# Fitting a nanobody to a bacterial WbqC family protein

This site on a bacterial WbqC family protein mixes aromatic rings with charged and polar side chains. A binder has to cover greasy surface while giving a partner to any polar group it takes out of water. The binder here is a nanobody with three binding loops, CDR1 to CDR3.

Target: MKKIAISQSNYIPWKGYFDLINSVDVFVLYDSAQYTKNDWRNRNLLMSKRGKQWLSIPVHHSTSLQIKQIQTADNIWWKKHWKTIEQLYCKAKFFELYRQPLCDLYHSLETEMSLSKINYKFILFVNKVLGIETEICFDDTFEHGSGQSEKLLAICQQLQATTYVSAPAAKSYLNESIFEEKNIHVSWFEYMSYPEYDQLGYQFEHTVSILDLLFNEGPRAKYYMMTFK

Starting nanobody: QVQLQESGGGLVQPGGSLRLSCAASGSDFIIDSMGWYRQAPGKQREQVATINPFGMIKYADSVKGRFTISRDNAKNTVYLQMNSLKPEDTAVYYCNAEHTDYDDDTENSWGQGTQVTVSS

Modelled complex:
């Protein structure tokens, strides 16, 4: 039995993204998909006393480019992001546990221009912190089918998947029948009923970066997620 | 500015069904959370159902099992399938979108509302 999920990379994604990763054996970053301006590829939300605040990597972009082709627009964005993170989370109970290793990761990205590789490095860091053992790979190492669902099916077949775990957003376009014809079960991931934690005393927000959970709960972060217990 | 266009309200008998839809339009905004709220005469507006861009859903207890929210991110459209309608579901239903432009704070936009009336 081998479970696969396929999703575009996101910058420091929310906890649900990592639950999807932890629910499968292989997670494929689908960065051959077309880049969409101003979504979660290059940005995510953090908490502040004024509510949710965007943290956005400056990129050179065009709607004709794939996510894997997107490059950062400058090499100093990491300093601004790190300074913002320190300002927002310096009083979080577990910020000091992650301060130095996360600062080192941000600094190391000064020479990395690829948005896709930046996202990959943060995903690997968070996986290590959470104890997630899922294999992460890129979609461009596989042959694609023609068609939206057929491309996903082809990847699943090459990985010898028995189950394709799909995020619920794909319900509007995924053709389940072609998976069933190939004896691949489609399983729909569900994000309902996350517990709340003390989020620096603010009115709670679920859809913020995983960093918010890590800084506030530290080693206990996994108990606020769906797939660890 | 984000503009919300609602449709699908109307009069229905108890036990009937309606499907609401709401399309968001505008330039240079990202739509985060979308959802439906309702307001009966003399009552405060209450949340009915919300869905984030990743598919996380929250329902009011009073509609669980009867209403289904869904979202098409490519069309910036949210749908509310309302089954097994009861007279207490009678209200004006408002679409809401939480959105940000590239440089600014998170804002909420509201539709004009669509009347749902459940009576025999």
């Amino acid at each position: 039995m081998k479970k696969i999920a396929i999703s575009q990379s996101n910058y420091i994604p929310w906890k649900g993204y990592f639950d999807l990763i932890n629910s499968v054996d292989v997670f494929v970053l689908y960065d051959s998909a077309q880049y969409t301006k101003n979504d979660w590829r290059n940005r995510n939300l953090l908490m502040s006393k004024r509510g949710k605040q965007w943290l956005s990597i400056p990129v050179h972009h065009s709607t004709s480019l794939q996510i894997k082709q997107i490059q950062t627009a400058d090499n100093i964005w990491w300093k601004k992001h790190w300074k913002t993170i320190e300002q927002l989370y310096c009083k979080a109970k577990f910020f000091e546990l992650y301060r130095q290793p996360l600062c080192d990761l941000y600094h190391s990205l000064e020479t990395e221009m690829s948005l896709s590789k930046i996202n990959y490095k943060f995903i690997l860091f968070v996986n290590k912190v959470l104890g997630i053992e899922t294999e992460i790979c890129f979609d461009d190492t596989f042959e694609h089918g023609s068609g939206q669902s057929e491309k996903l099916l082809a990847i699943c077949q090459q990985l010898q998947a028995t189950t394709y775990v799909s995020a619920p957003a794909a319900k509007s376009y995924l053709n389940e029948s072609i998976f069933e014809e190939k004896n691949i079960h489609v399983s729909w991931f569900e994000y309902m009923s996350y517990p709340e934690y003390d989020q620096l005393g603010y009115q709670f927000e679920h859809t913020v970066s995983i960093l918010d959970l890590l800084f506030n709960e530290g080693p206990r972060a996994k108990y606020y997620m769906m797939t660890f217990k | 500015q984000v503009q919300l266009q609602e449709s699908g309200g109307g009069l229905v008998q108890p036990g009937g069904s309606l499907r609401l839809s709401c399309a968001a339009s505008g330039s240079d905004f990202i739509i985060d959370s979308m959802g439906w709220y309702r307001q009966a005469p003399g009552k405060q507006r209450e949340q009915v159902a919300t869905i984030n861009p990743f598919g996380m859903i929250k329902y009011a207890d009073s509609v669980k099992g009867r209403f289904t929210i869904s979202r098409d991110n490519a069309k910036n459209t949210v749908y509310l399938q309302m089954n097994s309608l009861k007279p207490e579901d009678t209200a004006v239903y408002y679409c809401n979108a939480e959105h940000t432009d590239y440089d600014d704070d998170t804002e909420n936009s509201w539709g004009q509302g669509t009347q749902v009336t459940v009576s025999s």

All structures and binding effects are predictions, drawn from assessing modelled interfaces rather than from measurement. Numbering is sequential along each chain, not by an antibody scheme. Every change is in the nanobody, and each trial is compared with the working design, the best so far.

## Trial 1

What does p.Ile57Pro do in CDR2?

Result: It is expected to hurt badly, and is dropped. Ile57 has no lasting target contact, yet the variant cannot be placed reliably. Proline restricts the backbone, which might matter in this sequence, but the contacts offer no explanation.

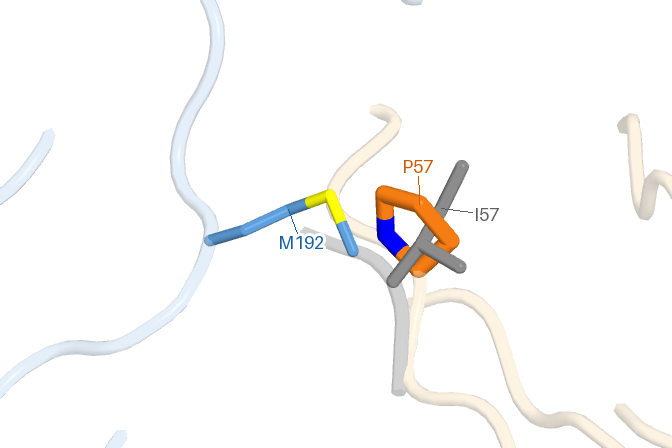
p.Ile57Pro overlaid on the earlier pose near target Met192, with the old side chain gray, the new one orange and the target's residues blue. Only one of the repeated predictions is pictured each time, with dashes for its possible hydrogen bonds; the description keeps to bonds found in a majority of the models.

## Trial 2

What follows from p.Met56Leu in CDR2 with p.Tyr102Asp in CDR3?

Result: The pair is expected to help, and both are kept. Like methionine, Leu56 nestles against target Trp14, Tyr191, Tyr194 and His206. Tyr102 only grazes the target, whereas Asp102 hydrogen-bonds to its Asn38. A less flexible hydrophobe or the new bond could be responsible.

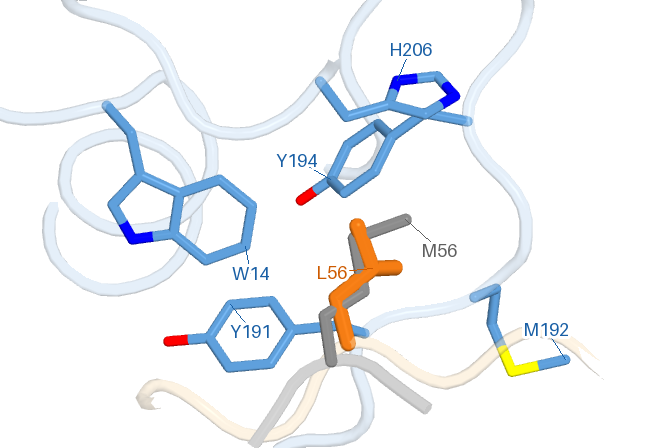
p.Met56Leu with target Trp14, Tyr191, Tyr194 and His206.

## Trial 3

How do p.Asn52Ser and p.Pro53Asp in CDR2 fare with p.Asp102Asn and p.Asp104Gly in CDR3?

Result: Together they are expected to hurt, and none is kept. Ser52 loses asparagine's hydrogen bond to target Thr207, and Gly104 gives up packing on target Trp54. Asp53 hydrogen-bonds to target Trp40, where proline packed, and Asn102 still bonds to Asn38. The shortened side chains may leave too little contact.

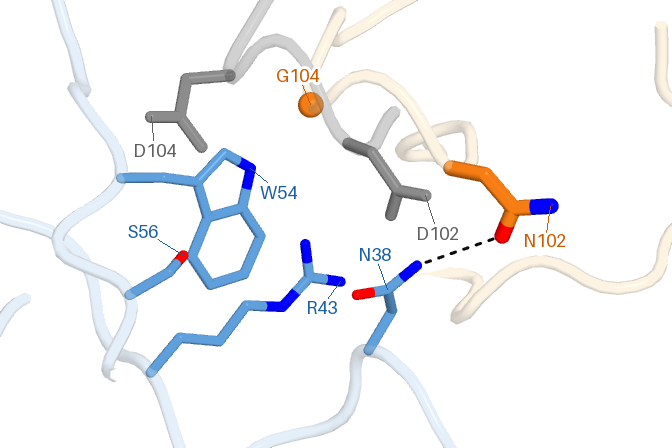
p.Asp104Gly and p.Asp102Asn with target Asn38, Arg43, Trp54 and Ser56.

## Trial 4

What about p.Asn52Asp in CDR2 with p.Asp104Glu in CDR3?

Result: They are expected to hurt greatly, and are discarded. No dependable binding arrangement emerges. Aspartate lacks the side-chain donor that Asn52 may use toward target Thr207, and glutamate lengthens a residue resting on target Trp54. Either could be the cause.

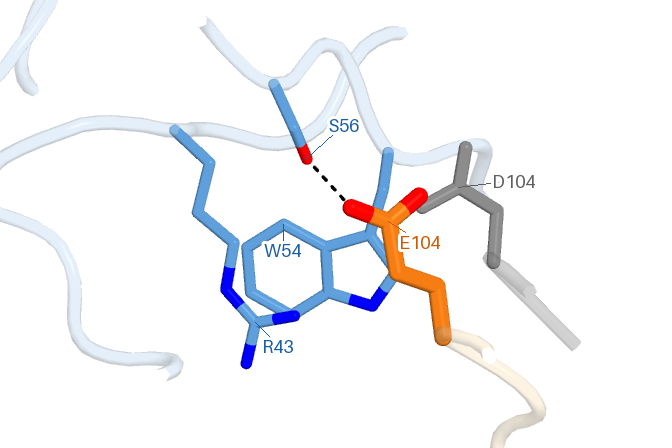
p.Asp104Glu with target Arg43, Trp54 and Ser56.

## Trial 5

What happens with p.Asn52Gln, p.Gly55Ser and p.Leu56Met in CDR2, plus p.Asp101Ser in CDR3?

Result: The set is expected to hurt severely, so the working design stands. Gln52 bonds to target Glu205 instead of Thr207, and Met56 trades target Tyr191 for Thr207. Neither serine makes firm contact. The nanobody shifts, gaining some bonds, but its Ile30 leaves target Trp40 and Trp54, and its Asp32 loses a salt bridge to target Lys52. The longer amide may pull it out of register.

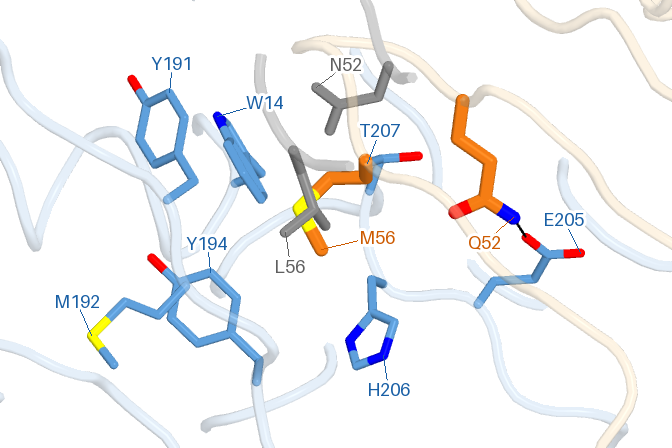
p.Leu56Met and p.Asn52Gln with target Trp14, Tyr191, Glu205 and Thr207.

## Trial 6

Does p.Thr106Gln in CDR3 matter?

Result: It is expected to make little difference, and is not adopted. Threonine skims target Lys52, and glutamine skims both Lys52 and Trp54. Extra polar reach apparently earns nothing without a firm contact.

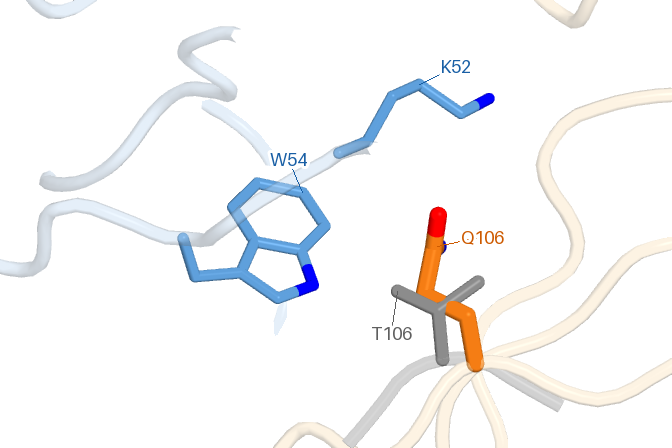
p.Thr106Gln with target Lys52 and Trp54.

## Trial 7

What comes of p.Ile30Leu and p.Asp32Asn in CDR1, p.Asn52Val in CDR2 and p.Glu98Ala in CDR3?

Result: This combination is expected to hurt greatly, and is dropped. The complex has no trustworthy fit. Both Asp32 and Glu98 lose the charge that paired with target Lys52, and valine's side chain cannot hydrogen-bond to target Thr207. Those losses may add up, while the effect at position 30, beside target Trp40, cannot be separated.

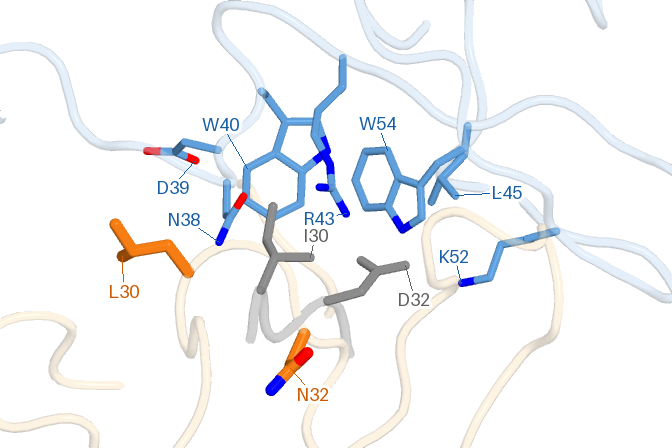
p.Ile30Leu and p.Asp32Asn overlaid on the earlier pose near target Trp40, Lys52 and Trp54.

## Trial 8

How does p.Asp28Ser in CDR1 fare?

Result: Its expected effect is neutral, and Asp28 stays. Aspartate only brushes target Lys37 and Asn38, and serine makes no regular contact. The charge seems too peripheral to count.

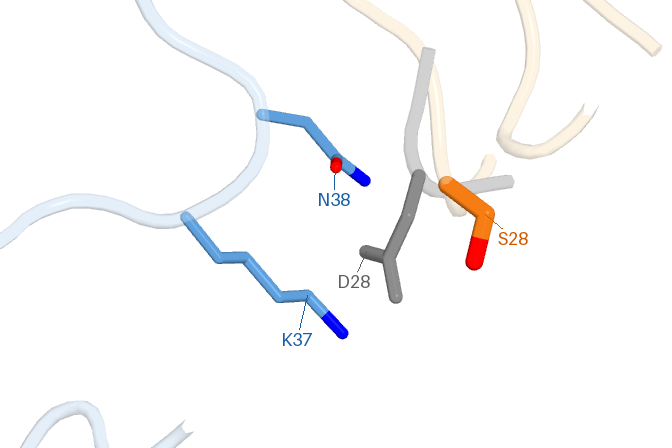
p.Asp28Ser with target Lys37 and Asn38.

## Trial 9

What does p.Ile30Leu in CDR1 do alone?

Result: It is expected to help, and joins the working design. Leucine keeps the packing on target Asn38, Asp39, Trp40 and Trp54, but leaves Arg43. Meanwhile nanobody Asp102 gains a salt bridge to target Lys37, and Asp104 a hydrogen bond to target Ser56. Moving the side chain's branch outward may let CDR3 settle better.

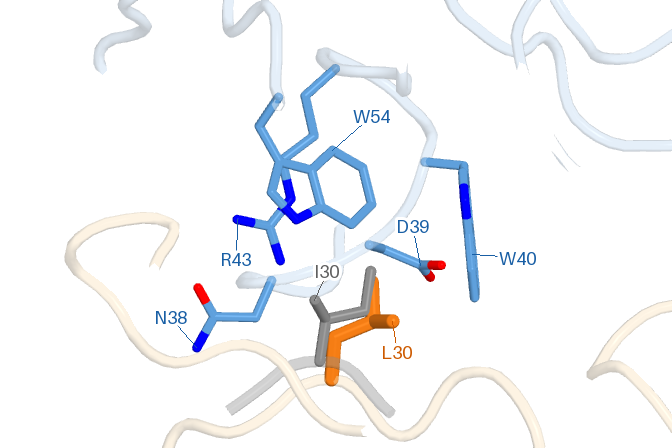
p.Ile30Leu with target Asn38, Asp39, Trp40, Arg43 and Trp54.

## Trial 10

What is the effect of p.Pro53Ser in CDR2?

Result: The change is expected to hurt, and is set aside. Serine replaces proline's packing on target Trp40 with a hydrogen bond. Elsewhere, nanobody Asn52 loses its bond to Thr207, Asp32 its bridge to Lys52, and Leu30 its contact with Asp39. In this setting, the new bond seems not to repay those losses.

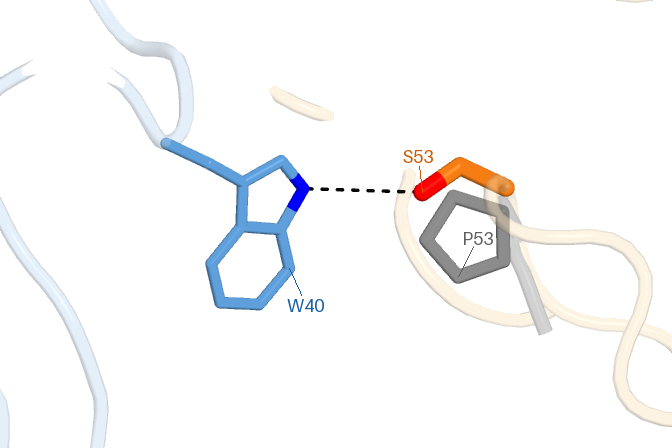
p.Pro53Ser with target Trp40.

## Trial 11

How do p.Leu30Met and p.Asp32Gln in CDR1 combine with p.Phe54Trp and p.Leu56Pro in CDR2?

Result: They are expected to hurt badly, and none is retained. Met30 keeps leucine's partners, and Gln32 swaps the salt bridge for packing on target Trp54. The new tryptophan adds target Tyr191, but Pro56 loses Tyr191 and Tyr194. Nanobody Asn52 also loses its hydrogen bond, and Asp102 its salt bridge. A bigger ring beside a shorter residue may fit this aromatic patch poorly.

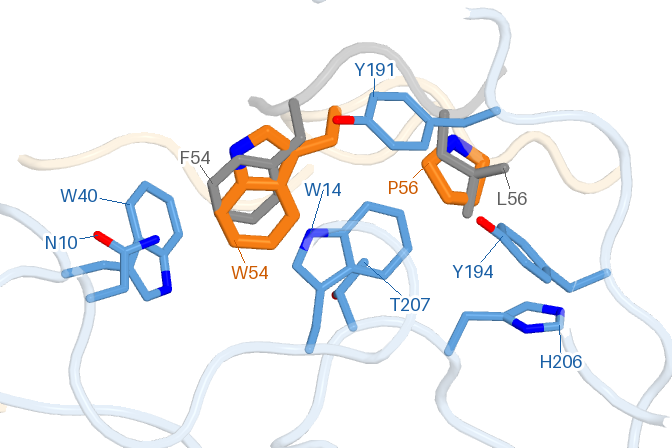
p.Phe54Trp and p.Leu56Pro with target Trp14, Trp40, Tyr191, Tyr194 and His206.

## Trial 12

What does p.Phe54Ile do in CDR2?

Result: This single change is expected to hurt severely, so phenylalanine stays. Its ring lies against target Trp14, Trp40 and Thr207, whereas the isoleucine variant finds no convincing placement. Being hydrophobic is apparently insufficient here: a broad, flat ring probably matches the tryptophans better.

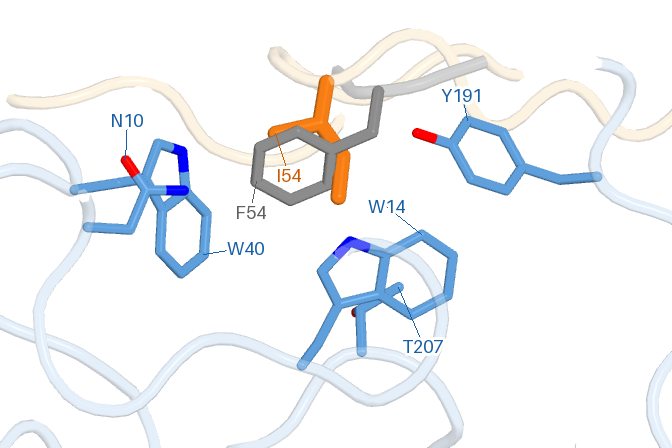
p.Phe54Ile with target Trp14, Trp40 and Thr207.

## Trial 13

What follows from p.Asp32Ile in CDR1?

Result: It is expected to help, and is carried forward. The salt bridge to target Lys52 disappears, and isoleucine makes no consistent contact. Nanobody Pro53 gains packing on Thr207, but Leu30 loses Asp39, and Asp104 loses Arg43 and Trp54. These contacts do not explain the gain. Perhaps stripping water from Asp32 costs more than its bridge returns.

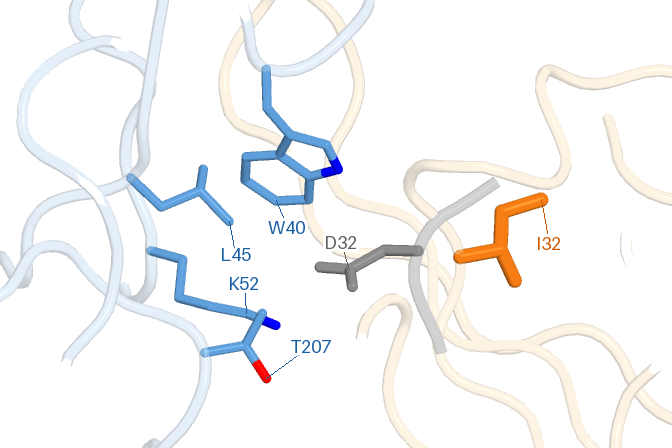
p.Asp32Ile with target Trp40, Leu45, Lys52 and Thr207.

## Trial 14

What happens when p.Pro53Ser and p.Ile57Pro in CDR2 accompany p.Thr106Ile and p.Glu107Tyr in CDR3?

Result: The group is expected to help, and all are kept. Ser53 leaves target Thr207 but both packs on and hydrogen-bonds to Trp40. Ile106 rests against target Lys52 and Trp54, where a hydrophobe could cover the lysine's carbon chain and the ring. Pro57, like isoleucine, just grazes target Tyr191, and position 107 still has no stable contact. CDR1 gains contacts with target Asn38 and Asp39. No change can claim the credit, but Ser53 and Pro57 each hurt alone earlier, so context appears to matter.

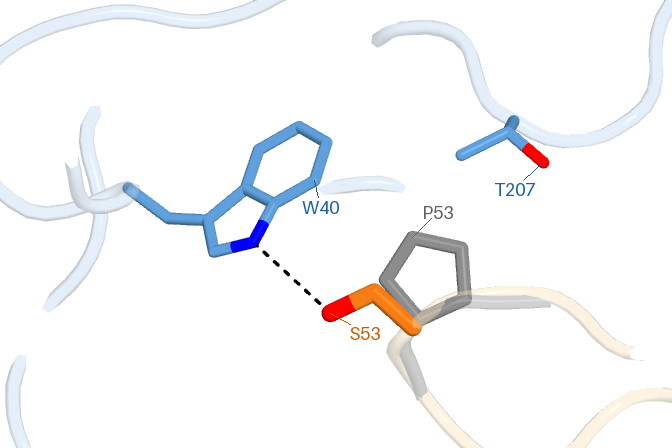
p.Pro53Ser with target Trp40 and Thr207.

## Trial 15

How does p.Phe54Tyr in CDR2 fare?

Result: It is expected to hurt, and is not kept. Tyrosine touches target Trp14, Trp40 and Thr207 just as phenylalanine does, so the contacts give no reason. The added hydroxyl may be crowded or lack a partner.

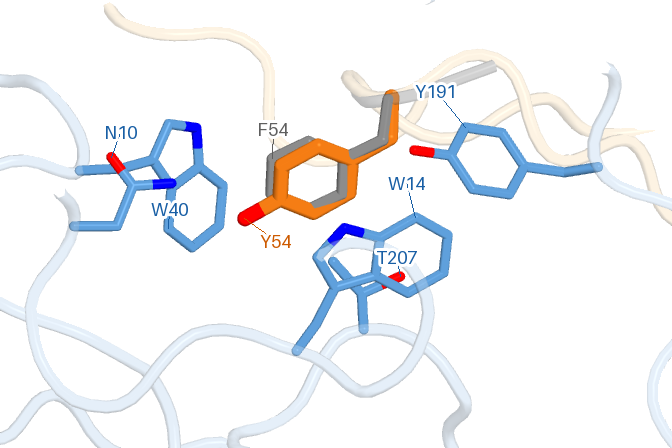
p.Phe54Tyr with target Trp14, Trp40 and Thr207.

## Trial 16

What is the effect of p.Asn52Gly in CDR2?

Result: The change is expected to hurt greatly, and Asn52 remains. Glycine loses both the hydrogen bond and the packing with target Thr207. Nanobody Ser53 also lets go of Trp40, and Leu30 of Asp39, suggesting that asparagine positions its neighbours as well as touching the target.

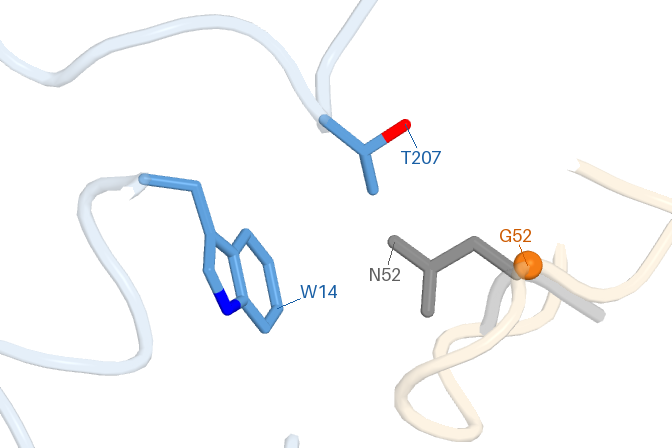
p.Asn52Gly with target Trp14 and Thr207.

## Trial 17

What comes of p.Asn52Asp, p.Phe54His and p.Leu56Glu in CDR2 with p.Ile106Lys in CDR3?

Result: Together they are expected to hurt badly, and are discarded. No reliable complex is predicted. The changes put polar or charged groups against the aromatic patch around target Trp14, alter the partner of Thr207, and bring a positive charge toward target Lys52. Any of these could contribute.

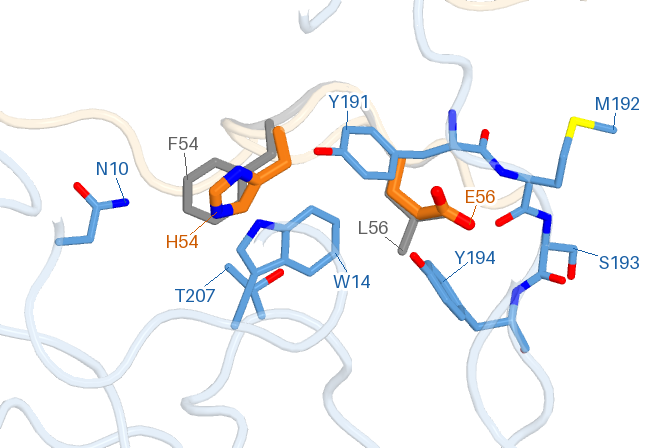
p.Phe54His and p.Leu56Glu overlaid on the earlier pose near target Trp14, Tyr191, Tyr194 and Thr207.

## What this target wants

The best design comes from trial 14. Its modelled interface is confident, and it is expected to bind far better than the start. It carries p.Ile30Leu, p.Asp32Ile, p.Pro53Ser, p.Met56Leu, p.Ile57Pro, p.Tyr102Asp, p.Thr106Ile and p.Glu107Tyr.

Final nanobody: QVQLQESGGGLVQPGGSLRLSCAASGSDFLIISMGWYRQAPGKQREQVATINSFGLPKYADSVKGRFTISRDNAKNTVYLQMNSLKPEDTAVYYCNAEHTDDDDDIYNSWGQGTQVTVSS

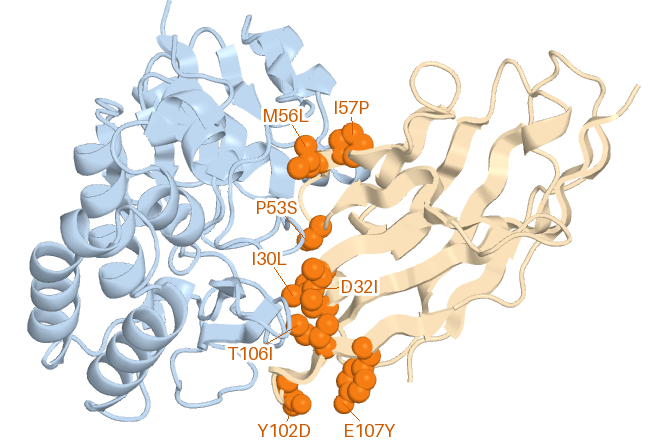
The whole final complex, with the target pale blue, the nanobody pale orange and side chains that differ from the start as orange spheres.

In CDR2, the predictions favor a small neutral amide, Asn52, against target Thr207, a plain aromatic ring, Phe54, against Trp14 and Trp40, and an aliphatic Leu56 against Trp14, Tyr191, Tyr194 and His206. In CDR1, they favor hydrophobes: Leu30 against target Trp40 and Trp54, and Ile32, which in the final model packs on Leu45 and Trp54.

In CDR3, the favored design pairs Glu98, Asp102 and Asp104 with target Lys52, Lys37 and Arg43 respectively, while Thr100 and Ile106 lie against target Trp54. These residues are not tested singly in their final form, so their individual worth is less certain.

The predictions argue against replacing Asn52 or Phe54, since every variant that does so fares worse, and more tentatively against charges in the aromatic patch. They also caution against assuming that a salt bridge always pays, or that Ser53 and Pro57 will suit a different sequence.